The target was a SLAP domain-containing protein from Alkalibacillus.

Target sequence: MQKLVYERNWENNLAEKDRNYIEEIFDNLSFDHSRKVDFTYLWQAINHRDDLLVTAIVHNLSGEDVLFNETVVEYVGVAKNQFSLPVTLNAHTSMPWTFIFPSYKSAEKVSELVAPELE

Starting minibinder sequence: MSEVKEFLKELVELIKSPNFTIDKYSDFMHENPIMKEFKEELIGLIDFYVEIKYAKDKEDALDIVGGFAEYVFGEEGLELFEEVMEELNQ

Structure prediction before any mutation:
């Protein structure tokens, strides 16, 4: 029922080993269907500007389409920011995405993202 | 000119172009055969796409390309990138 999709530029730029890792994780997930939107952590990095890049699978577990428009996403206890995604996440659809949290000096690994406005 | 240096030159020229868009970066990376081997062997290439997409300006994007050149092609890649940048600034 839940479907994994890739945004076009993700499809074009995603390395094969990363794709296989994402798909392996996705195929073994159990979903909490009491939630509308949920996240599965994949990896993180710190870039040259000291931004924290957190890559996760975004899950729309609901029967309606979801749009991220200036939507708060929190890397729990570490950082939060607002994000607008360029695509609508269709009902019962999952998509990997990278969330950028600026001015972060430490690579603490919490492995949990939330979108409180979309719960 | 080596294949790596020619690839880096084309990428730098693309980013410096006044009509540059992230879709053009994505198409260039997807269609260029030099990247086929590295898409099979490396991890984390998507992070460079994300960084280019959200680069502050062209100078920032070119700094990211320097890091990309070193990651994908090693020290030789970074040296070739620096040669390309020096040549294009003349």
């Amino acid at each position: 029922m839940q479907k994994l999709v890739y945004e076009r530029n993700w499809e074009n730029n995603l390395a094969e080993k990363d794709r296989n890792y994402i798909e392996e994780i996705f195929d073994n997930l159990s979903f909490d269907h009491s939630r509308k939107v949920d996240f599965t952590y994949l990896w993180q990095a710190i870039n040259h500007r000291d931004d924290l890049l957190v890559t996760a699978i975004v899950h729309n577990l609901s029967g309606e389409d979801v749009l991220f428009n200036e939507t708060v996403v929190e890397y729990v206890g570490v950082a939060k920011n607002q994000f607008s995604l360029p695509v609508t996440l269709n009902a019962h659809t999952s998509m990997p995405w990278t969330f950028i949290f600026p001015s972060y000096k430490s690579a603490e690994k919490v492995s949990e993202l939330v979108a409180p406005e979309l719960e | 000119m080596s294949e790596v240096k020619e690839f880096l030159k084309e990428l730098v020229e693309l980013i410096k172009s006044p009509n540059f868009t992230i879709d053009k970066y994505s198409d260039f990376m997807h269609e260029n055969p030099i990247m086929k081997e590295f898409k099979e062997e490396l991890i984390g290439l998507i992070d460079f796409y994300v960084e280019i997409k959200y680069a502050k300006d062209k100078e920032d994007a070119l700094d990211i390309v320097g890091g990309f050149a070193e990651y994908v092609f090693g020290e030789e890649g970074l040296e070739l990138f620096e040669e390309v940048m020096e040549e294009l600034n003349q």

All structures and effects on binding described here were estimates from a structure prediction model, not experimental measurements.

## Variant 1: positions 47 and 51

The binder with serine in place of Asp47 and arginine in place of Glu51 was predicted to bind far less avidly than the starting design, which remained the parent sequence. Asp47 had hydrogen-bonded to target Trp43, and Glu51 had rested against target Asn47. The variant could not be placed reliably on the target, so no new contacts were available to explain the loss.

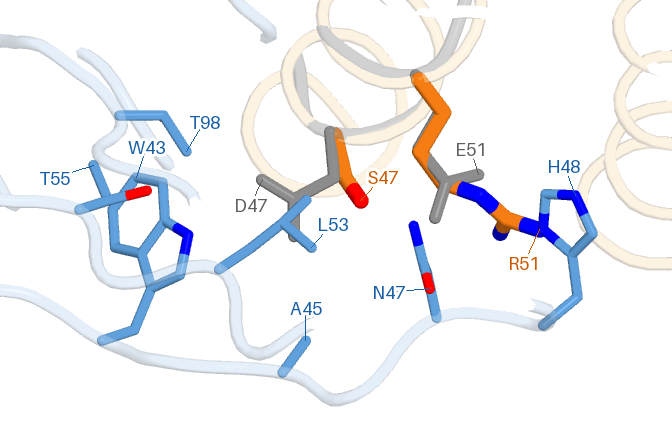
Serine in place of Asp47 and arginine in place of Glu51, overlaid on the parent pose, with old side chains gray, new ones orange and target residues, including Trp43 and Asn47, blue. Only one of the repeated predictions is pictured each time, with dashes for its possible hydrogen bonds; the text follows the consensus of the predictions, so the two can differ.

## Variant 2: positions 23 and 47

Asparagine in place of Asp23, together with isoleucine in place of Asp47, lowered the predicted affinity. Asn23 kept the hydrogen bond to target Asn9, whereas Ile47 exchanged the bond to target Trp43 for nonpolar contact with target Leu53. The binder also shifted, losing backbone hydrogen bonds to target Glu16 and Lys17. Neither replacement could be blamed individually.

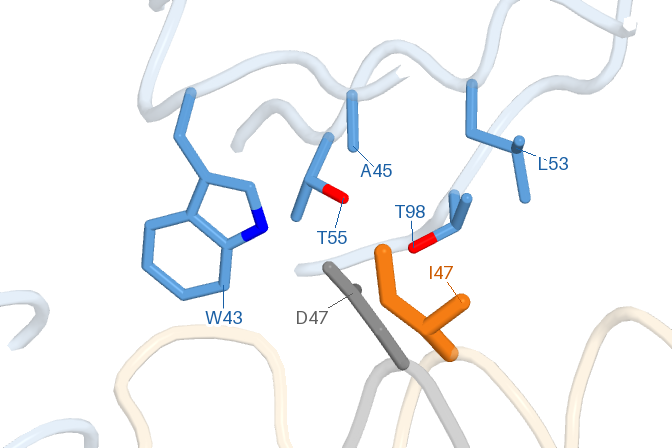
Isoleucine in place of Asp47, with target Trp43, Leu53 and Thr55.

## Variant 3: position 51

Leucine in place of Glu51 was classed by the prediction as strongly affinity-reducing. The leucine, on the fourth helix, lay against target Asn47 and Leu53, but binder Ile46 and Asp47 both lost contact with target Trp43. Added hydrophobic contact apparently could not substitute for the long, polar glutamate side chain.

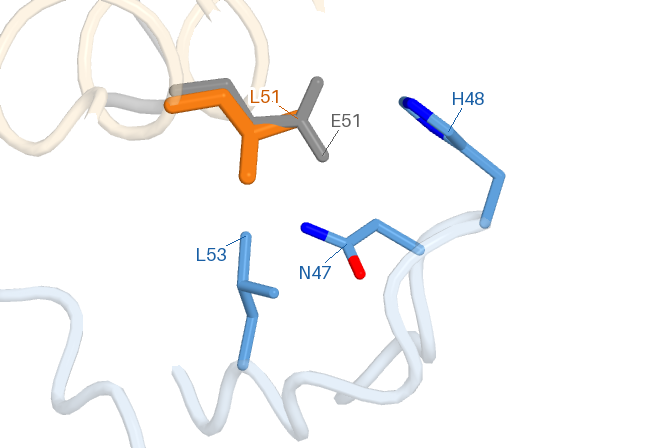
Leucine in place of Glu51, with target Asn47, His48 and Leu53.

## Variant 4: position 53

Once tyrosine was introduced in place of Lys53, the modelled interaction strengthened. The lysine, also on the fourth helix, had only grazed target Trp97. Tyrosine packed against both Trp97 and Pro86 of the target and hydrogen-bonded to the backbone of target Ser84. An aromatic ring probably covered these nonpolar rings better than a flexible, charged chain could. This variant became the parent sequence.

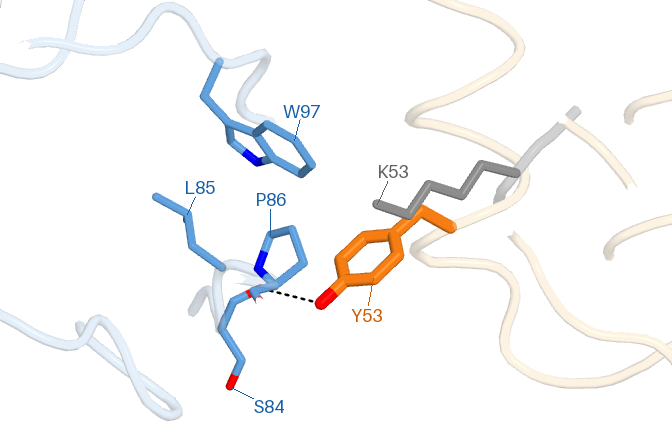
Tyrosine in place of Lys53, with target Ser84, Pro86 and Trp97.

## Variant 5: positions 23 and 51

Glycine in place of Asp23 and alanine in place of Glu51 yielded a binder expected to grip the target far less firmly than the parent sequence. In the parent, Asp23 formed a salt bridge with target Arg8 and a hydrogen bond with target Asn9, while Glu51 hydrogen-bonded to target Asn47 and lay against target Leu53. The small replacements gave up these interactions, and glycine may also have destabilised the second helix.

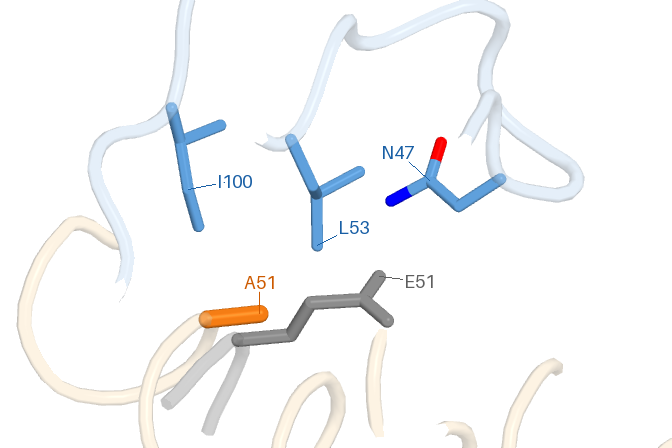
Alanine in place of Glu51, with target Asn47, Leu53 and Ile100.

## Variant 6: position 47

The variant with asparagine in place of Asp47 was predicted to bind much as the parent sequence did. The amide, like the similarly sized acid, rested on target Leu53, suggesting that a negative charge was dispensable here. The replacement was not carried forward.

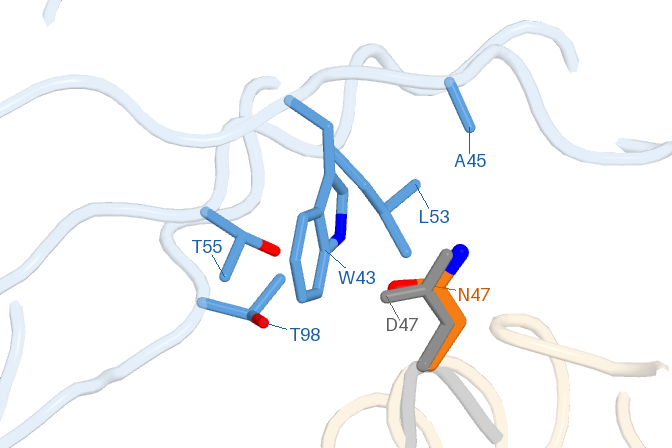
Asparagine in place of Asp47, with target Trp43, Leu53 and Thr98.

## Variant 7: positions 27 and 53

Glutamate in place of Asp27, combined with leucine in place of Tyr53, left the computed affinity about unchanged. Position 27 lost its salt bridge to target Arg8. The leucine still covered target Trp97, although it lacked the tyrosine's contacts with target Ser84 and Pro86, so packing on the tryptophan may have been the main contribution of position 53. The parent sequence was retained.

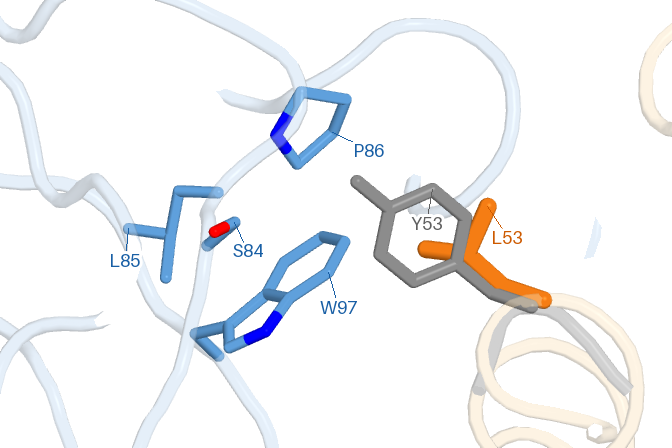
Leucine in place of Tyr53, with target Ser84, Pro86 and Trp97.

## Variant 8: position 53

Asparagine in place of Tyr53 was, by prediction, a strongly affinity-reducing replacement. No dependable binding arrangement emerged to compare with the tyrosine's contacts at target Ser84, Pro86 and Trp97. A plausible inference was that a short amide lacked the reach and nonpolar surface offered by tyrosine, leucine and, less effectively, the original lysine.

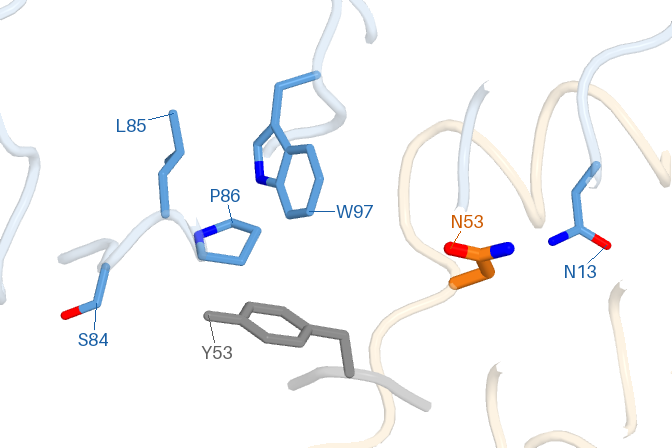
Asparagine in place of Tyr53, overlaid on the parent pose, with target Ser84, Pro86 and Trp97.

## Variant 9: position 27

Once glutamate alone was introduced in place of Asp27, the modelled interaction persisted at about the same strength. The longer side chain again lost the salt bridge to target Arg8 and found no lasting partner. That bridge therefore seemed to add little, perhaps because binder Asp23 also paired with the arginine. The replacement was not kept.

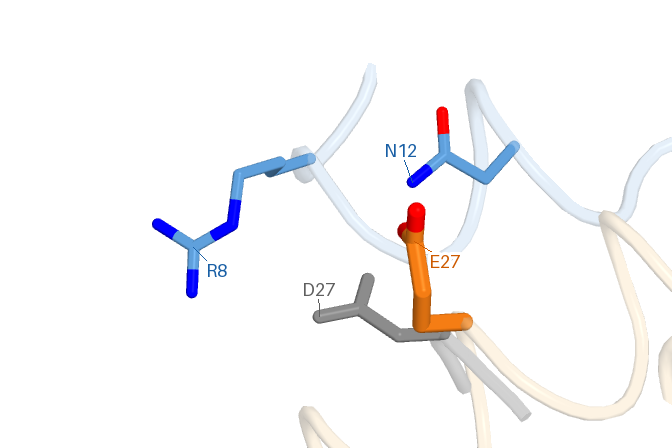
Glutamate in place of Asp27, with target Arg8 and Asn12.

## Variant 10: positions 51 and 60

Valine in place of Glu51 and tryptophan in place of Asp60 gave a binder predicted to hold the target far less firmly than the parent sequence. Valine could not reproduce the hydrogen bond to target Asn47, nor tryptophan the salt bridge from the fifth helix to target Arg49. The variant's placement was too uncertain to interpret, and the share of each replacement remained unknown.

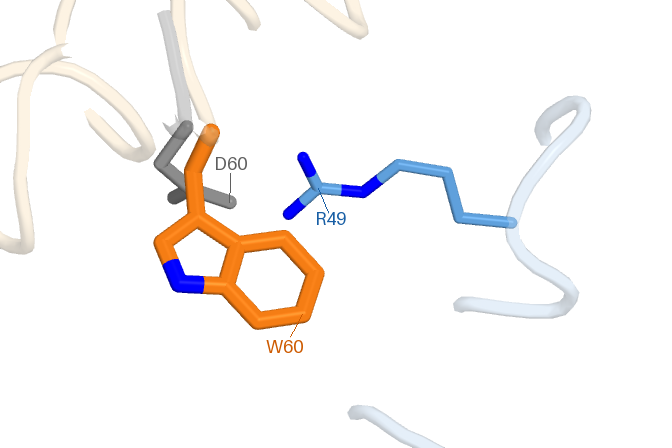
Tryptophan in place of Asp60, overlaid on the parent pose, with target Arg49.

## Variant 11: positions 45 and 46

With alanine in place of Leu45 and leucine in place of Ile46, the variant was expected to bind about as avidly as the parent sequence. Leu45 had only brushed target Asn13, so shortening it removed little from the interface. Leu46 preserved the isoleucine's packing on target Trp10 and Asn13 and also reached target Leu14, as might be expected of a similar aliphatic residue. Neither replacement was adopted.

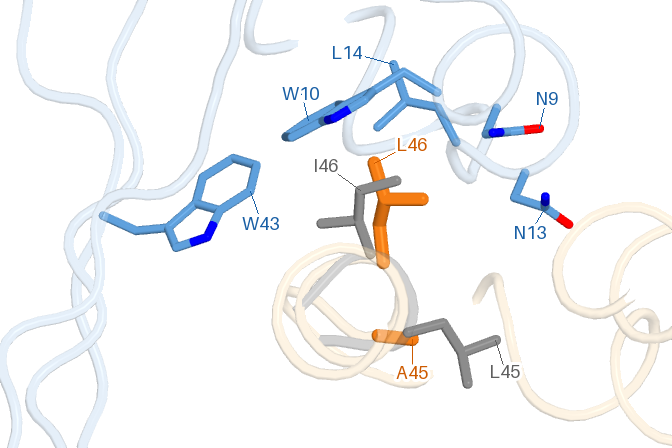
Alanine in place of Leu45 and leucine in place of Ile46, with target Trp10, Asn13 and Leu14.

## Variant 12: positions 49 and 53

Leucine in place of Tyr49 and arginine in place of Tyr53 sharply lowered the predicted affinity. Tyr49 had hydrogen-bonded to target Glu7 and Asn9 while packing against both, as well as target Trp10 and Trp97. Leucine kept only the packing on Asn9. Arg53 still lay on target Trp97 but lost target Ser84 and Pro86. Removing both rings and their hydroxyl groups probably explained the decline, although the two effects were not separated.

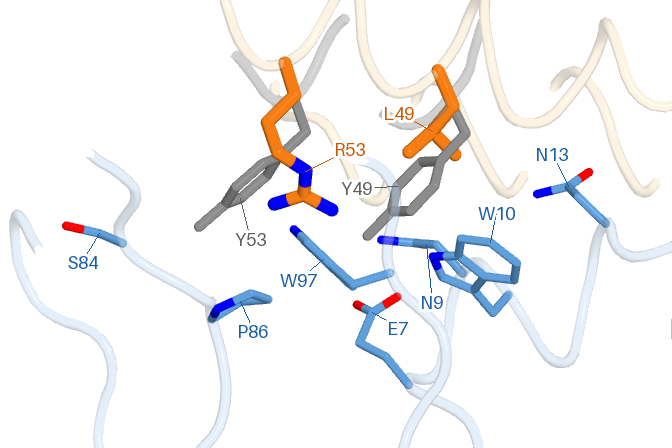
Leucine in place of Tyr49 and arginine in place of Tyr53, with target Glu7, Asn9, Trp10 and Trp97.

## Variant 13: positions 47 and 51

The pairing of tyrosine in place of Asp47 with lysine in place of Glu51 was computed to be strongly affinity-reducing. Tyr47 kept contact with target Leu53 and took over the glutamate's hydrogen bond to target Asn47. Lys51 formed a salt bridge with target Asp51, where the glutamate had faced a like charge. These seemingly favourable contacts did not explain the result, though binder Val50 and Tyr54 did separate from target Trp10 and Ile100, respectively.

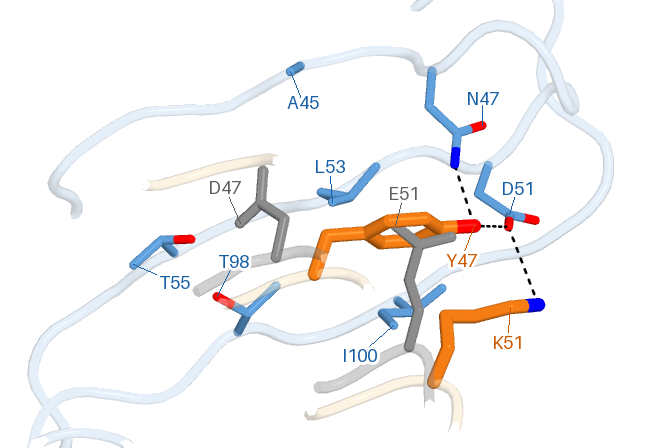
Tyrosine in place of Asp47 and lysine in place of Glu51, with target Asn47, Asp51 and Leu53.

## Variant 14: positions 23 and 51

Once asparagine stood in place of Asp23 and aspartate in place of Glu51, the modelled interaction weakened greatly. Position 23 lost its bonds to target Arg8 and Asn9, the shorter acid at position 51 no longer engaged target Asn47 or Leu53, and the binder moved on the target. Charge alone thus seemed insufficient at position 51, with the caveat that Asn23 may have contributed to the loss.

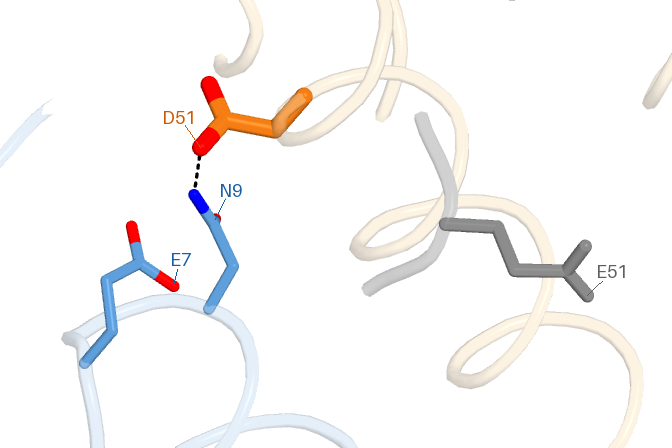
Aspartate in place of Glu51, with the parent binder overlaid on the new pose and target Glu7 and Asn9 drawn.

## Variant 15: positions 41 and 43

Lysine in place of Glu41 and threonine in place of Ile43 yielded a binder predicted to grip the target more firmly than the parent sequence. These positions, in the third helix and the following loop, only skimmed target Lys17 before and after, so their own contacts did not explain the gain. Elsewhere, binder Ser26 and His30 gained backbone hydrogen bonds to target Asn13, and binder Lys39 settled against target Ala15, suggesting an indirect effect. Both replacements entered the parent sequence.

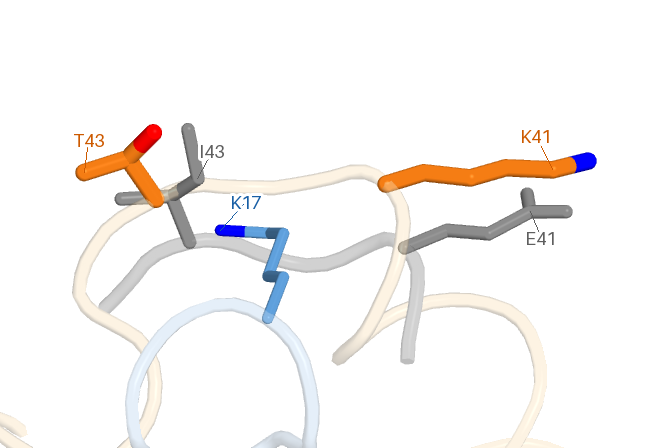
Lysine in place of Glu41 and threonine in place of Ile43, with target Lys17.

## Variant 16: positions 40 and 47

The variant with methionine in place of Glu40 and glutamine in place of Asp47 was expected to bind much like the new parent sequence. Glu40 had contacted target Ala15, Glu16 and Lys17, whereas methionine made no persistent contact; relief of repulsion from Glu16 may have offset this loss. Gln47 kept the aspartate's hydrogen bonds to target Trp43 and Thr55 and its packing on target Leu53, but not its bond to target Thr98. Neither replacement was retained.

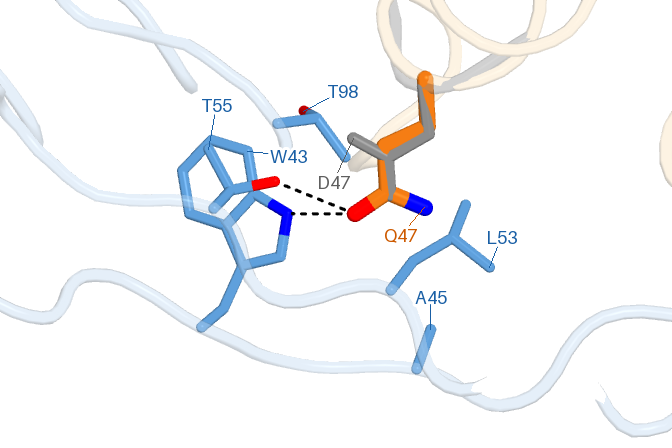
Glutamine in place of Asp47, with target Trp43, Leu53, Thr55 and Thr98.

## Variant 17: positions 47 and 67

Valine in place of Asp47, together with alanine in place of Gly67, raised the predicted affinity. Valine gave up the hydrogen bonds to target Trp43, Thr55 and Thr98 and touched that patch only lightly. Ala67 packed against target His48, which glycine had scarcely reached. The added methyl group may have filled a gap and steadied the fifth helix, but neither replacement was tested alone, so the credit could not be assigned. Both were carried into the parent sequence.

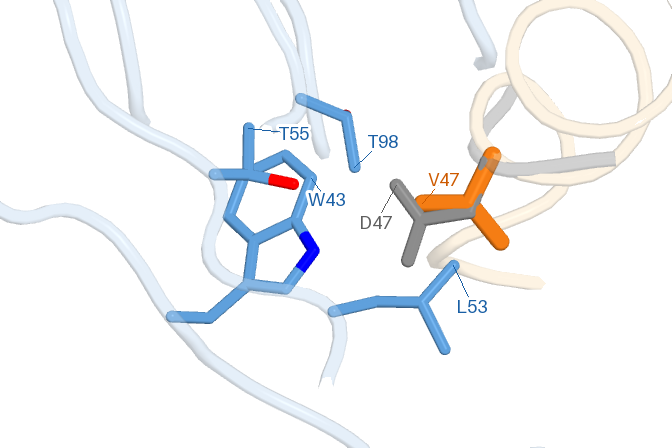
Valine in place of Asp47, with target Trp43, Leu53, Thr55 and Thr98.

## Variant 18: positions 46 and 49

Tryptophan in place of Ile46 with asparagine in place of Tyr49 was classed as strongly affinity-reducing in the prediction. The bulky tryptophan left the isoleucine's site on target Trp10, Asn13 and Leu14 for target Trp43, Ala45 and Leu53. Asn49 merely grazed target Asn13, abandoning the tyrosine's network with target Glu7, Asn9, Trp10 and Trp97. Either disruption could have driven the loss.

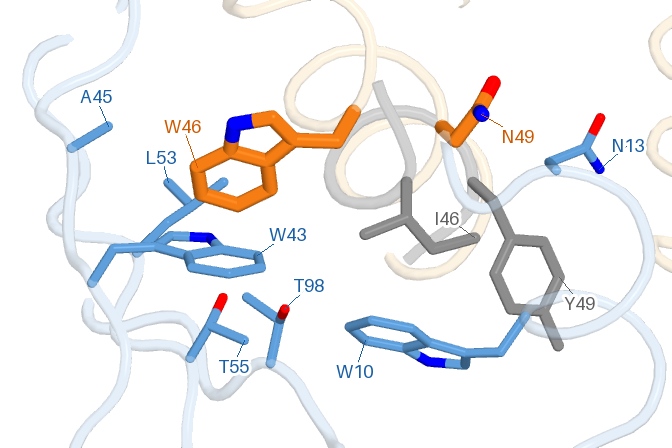
Tryptophan in place of Ile46 and asparagine in place of Tyr49, with target Trp10, Asn13, Trp43 and Leu53.

## Variant 19: positions 23 and 47

Once asparagine was introduced in place of Asp23 and isoleucine in place of Val47, the computed interaction weakened. Asn23 rested against target Arg8 but lacked both the salt bridge to it and the hydrogen bond to target Asn9. Ile47 made fuller contact with target Leu53 than valine had, while binder Gly44 lost its backbone hydrogen bond to target Asp18. As in variant 2, the effects of these two residues could not be separated, and the parent sequence stood.

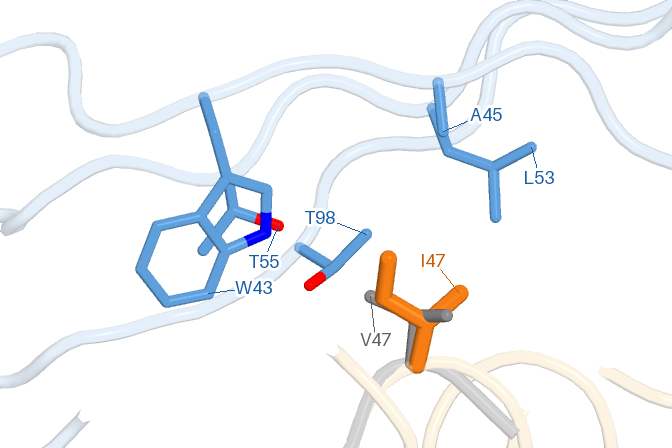
Isoleucine in place of Val47, with target Trp43, Leu53 and Thr55.

## The resulting design and the target's preferences

The best design was variant 17, which was predicted to bind far better than the starting design. It carried lysine in place of Glu41, threonine in place of Ile43, valine in place of Asp47, tyrosine in place of Lys53 and alanine in place of Gly67.

Final sequence: MSEVKEFLKELVELIKSPNFTIDKYSDFMHENPIMKEFKEKLTGLIVFYVEIYYAKDKEDALDIVGAFAEYVFGEEGLELFEEVMEELNQ

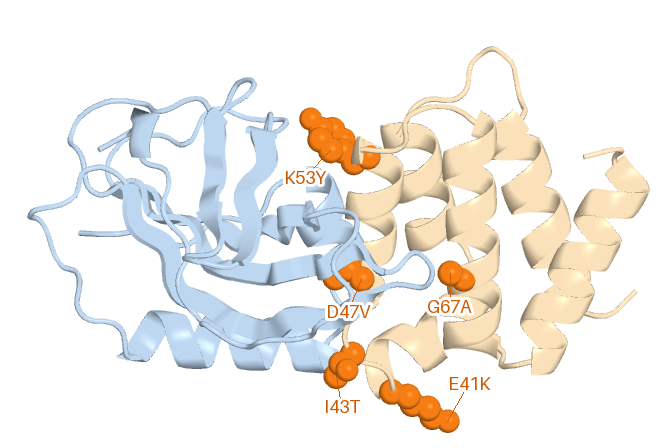
The final complex, with the target pale blue, the binder pale orange and the side chains that differ from the start as orange spheres.

The predictions favoured an interface centred on the binder's fourth helix. Position 46 suited isoleucine or leucine against target Trp10, while Tyr49 combined packing on target Trp10 and Trp97 with hydrogen bonds to target Glu7 and Asn9. Position 53 called for a sizeable hydrophobic side chain, tyrosine or apparently leucine, over target Trp97, which binder Val50 and Tyr54 also covered. At position 51, glutamate reaching target Asn47 was preferred: every variant that replaced it fared far worse, although only leucine was tested alone.

Around this core, the predictions favoured keeping Asp23 opposite target Arg8 and Asn9 and, more tentatively, Asp60 opposite target Arg49, though neither was changed in isolation. Lys41 with Thr43, and Val47 with Ala67, were beneficial as pairs. Position 47 accommodated aspartate, asparagine, glutamine or valine, and positions 27, 40 and 45 tolerated the replacements tried. The predictions argued against replacing Glu51, even with a residue that gained a salt bridge, against a short polar residue at position 53, and against combinations that removed Tyr49 or put a bulky ring at position 46.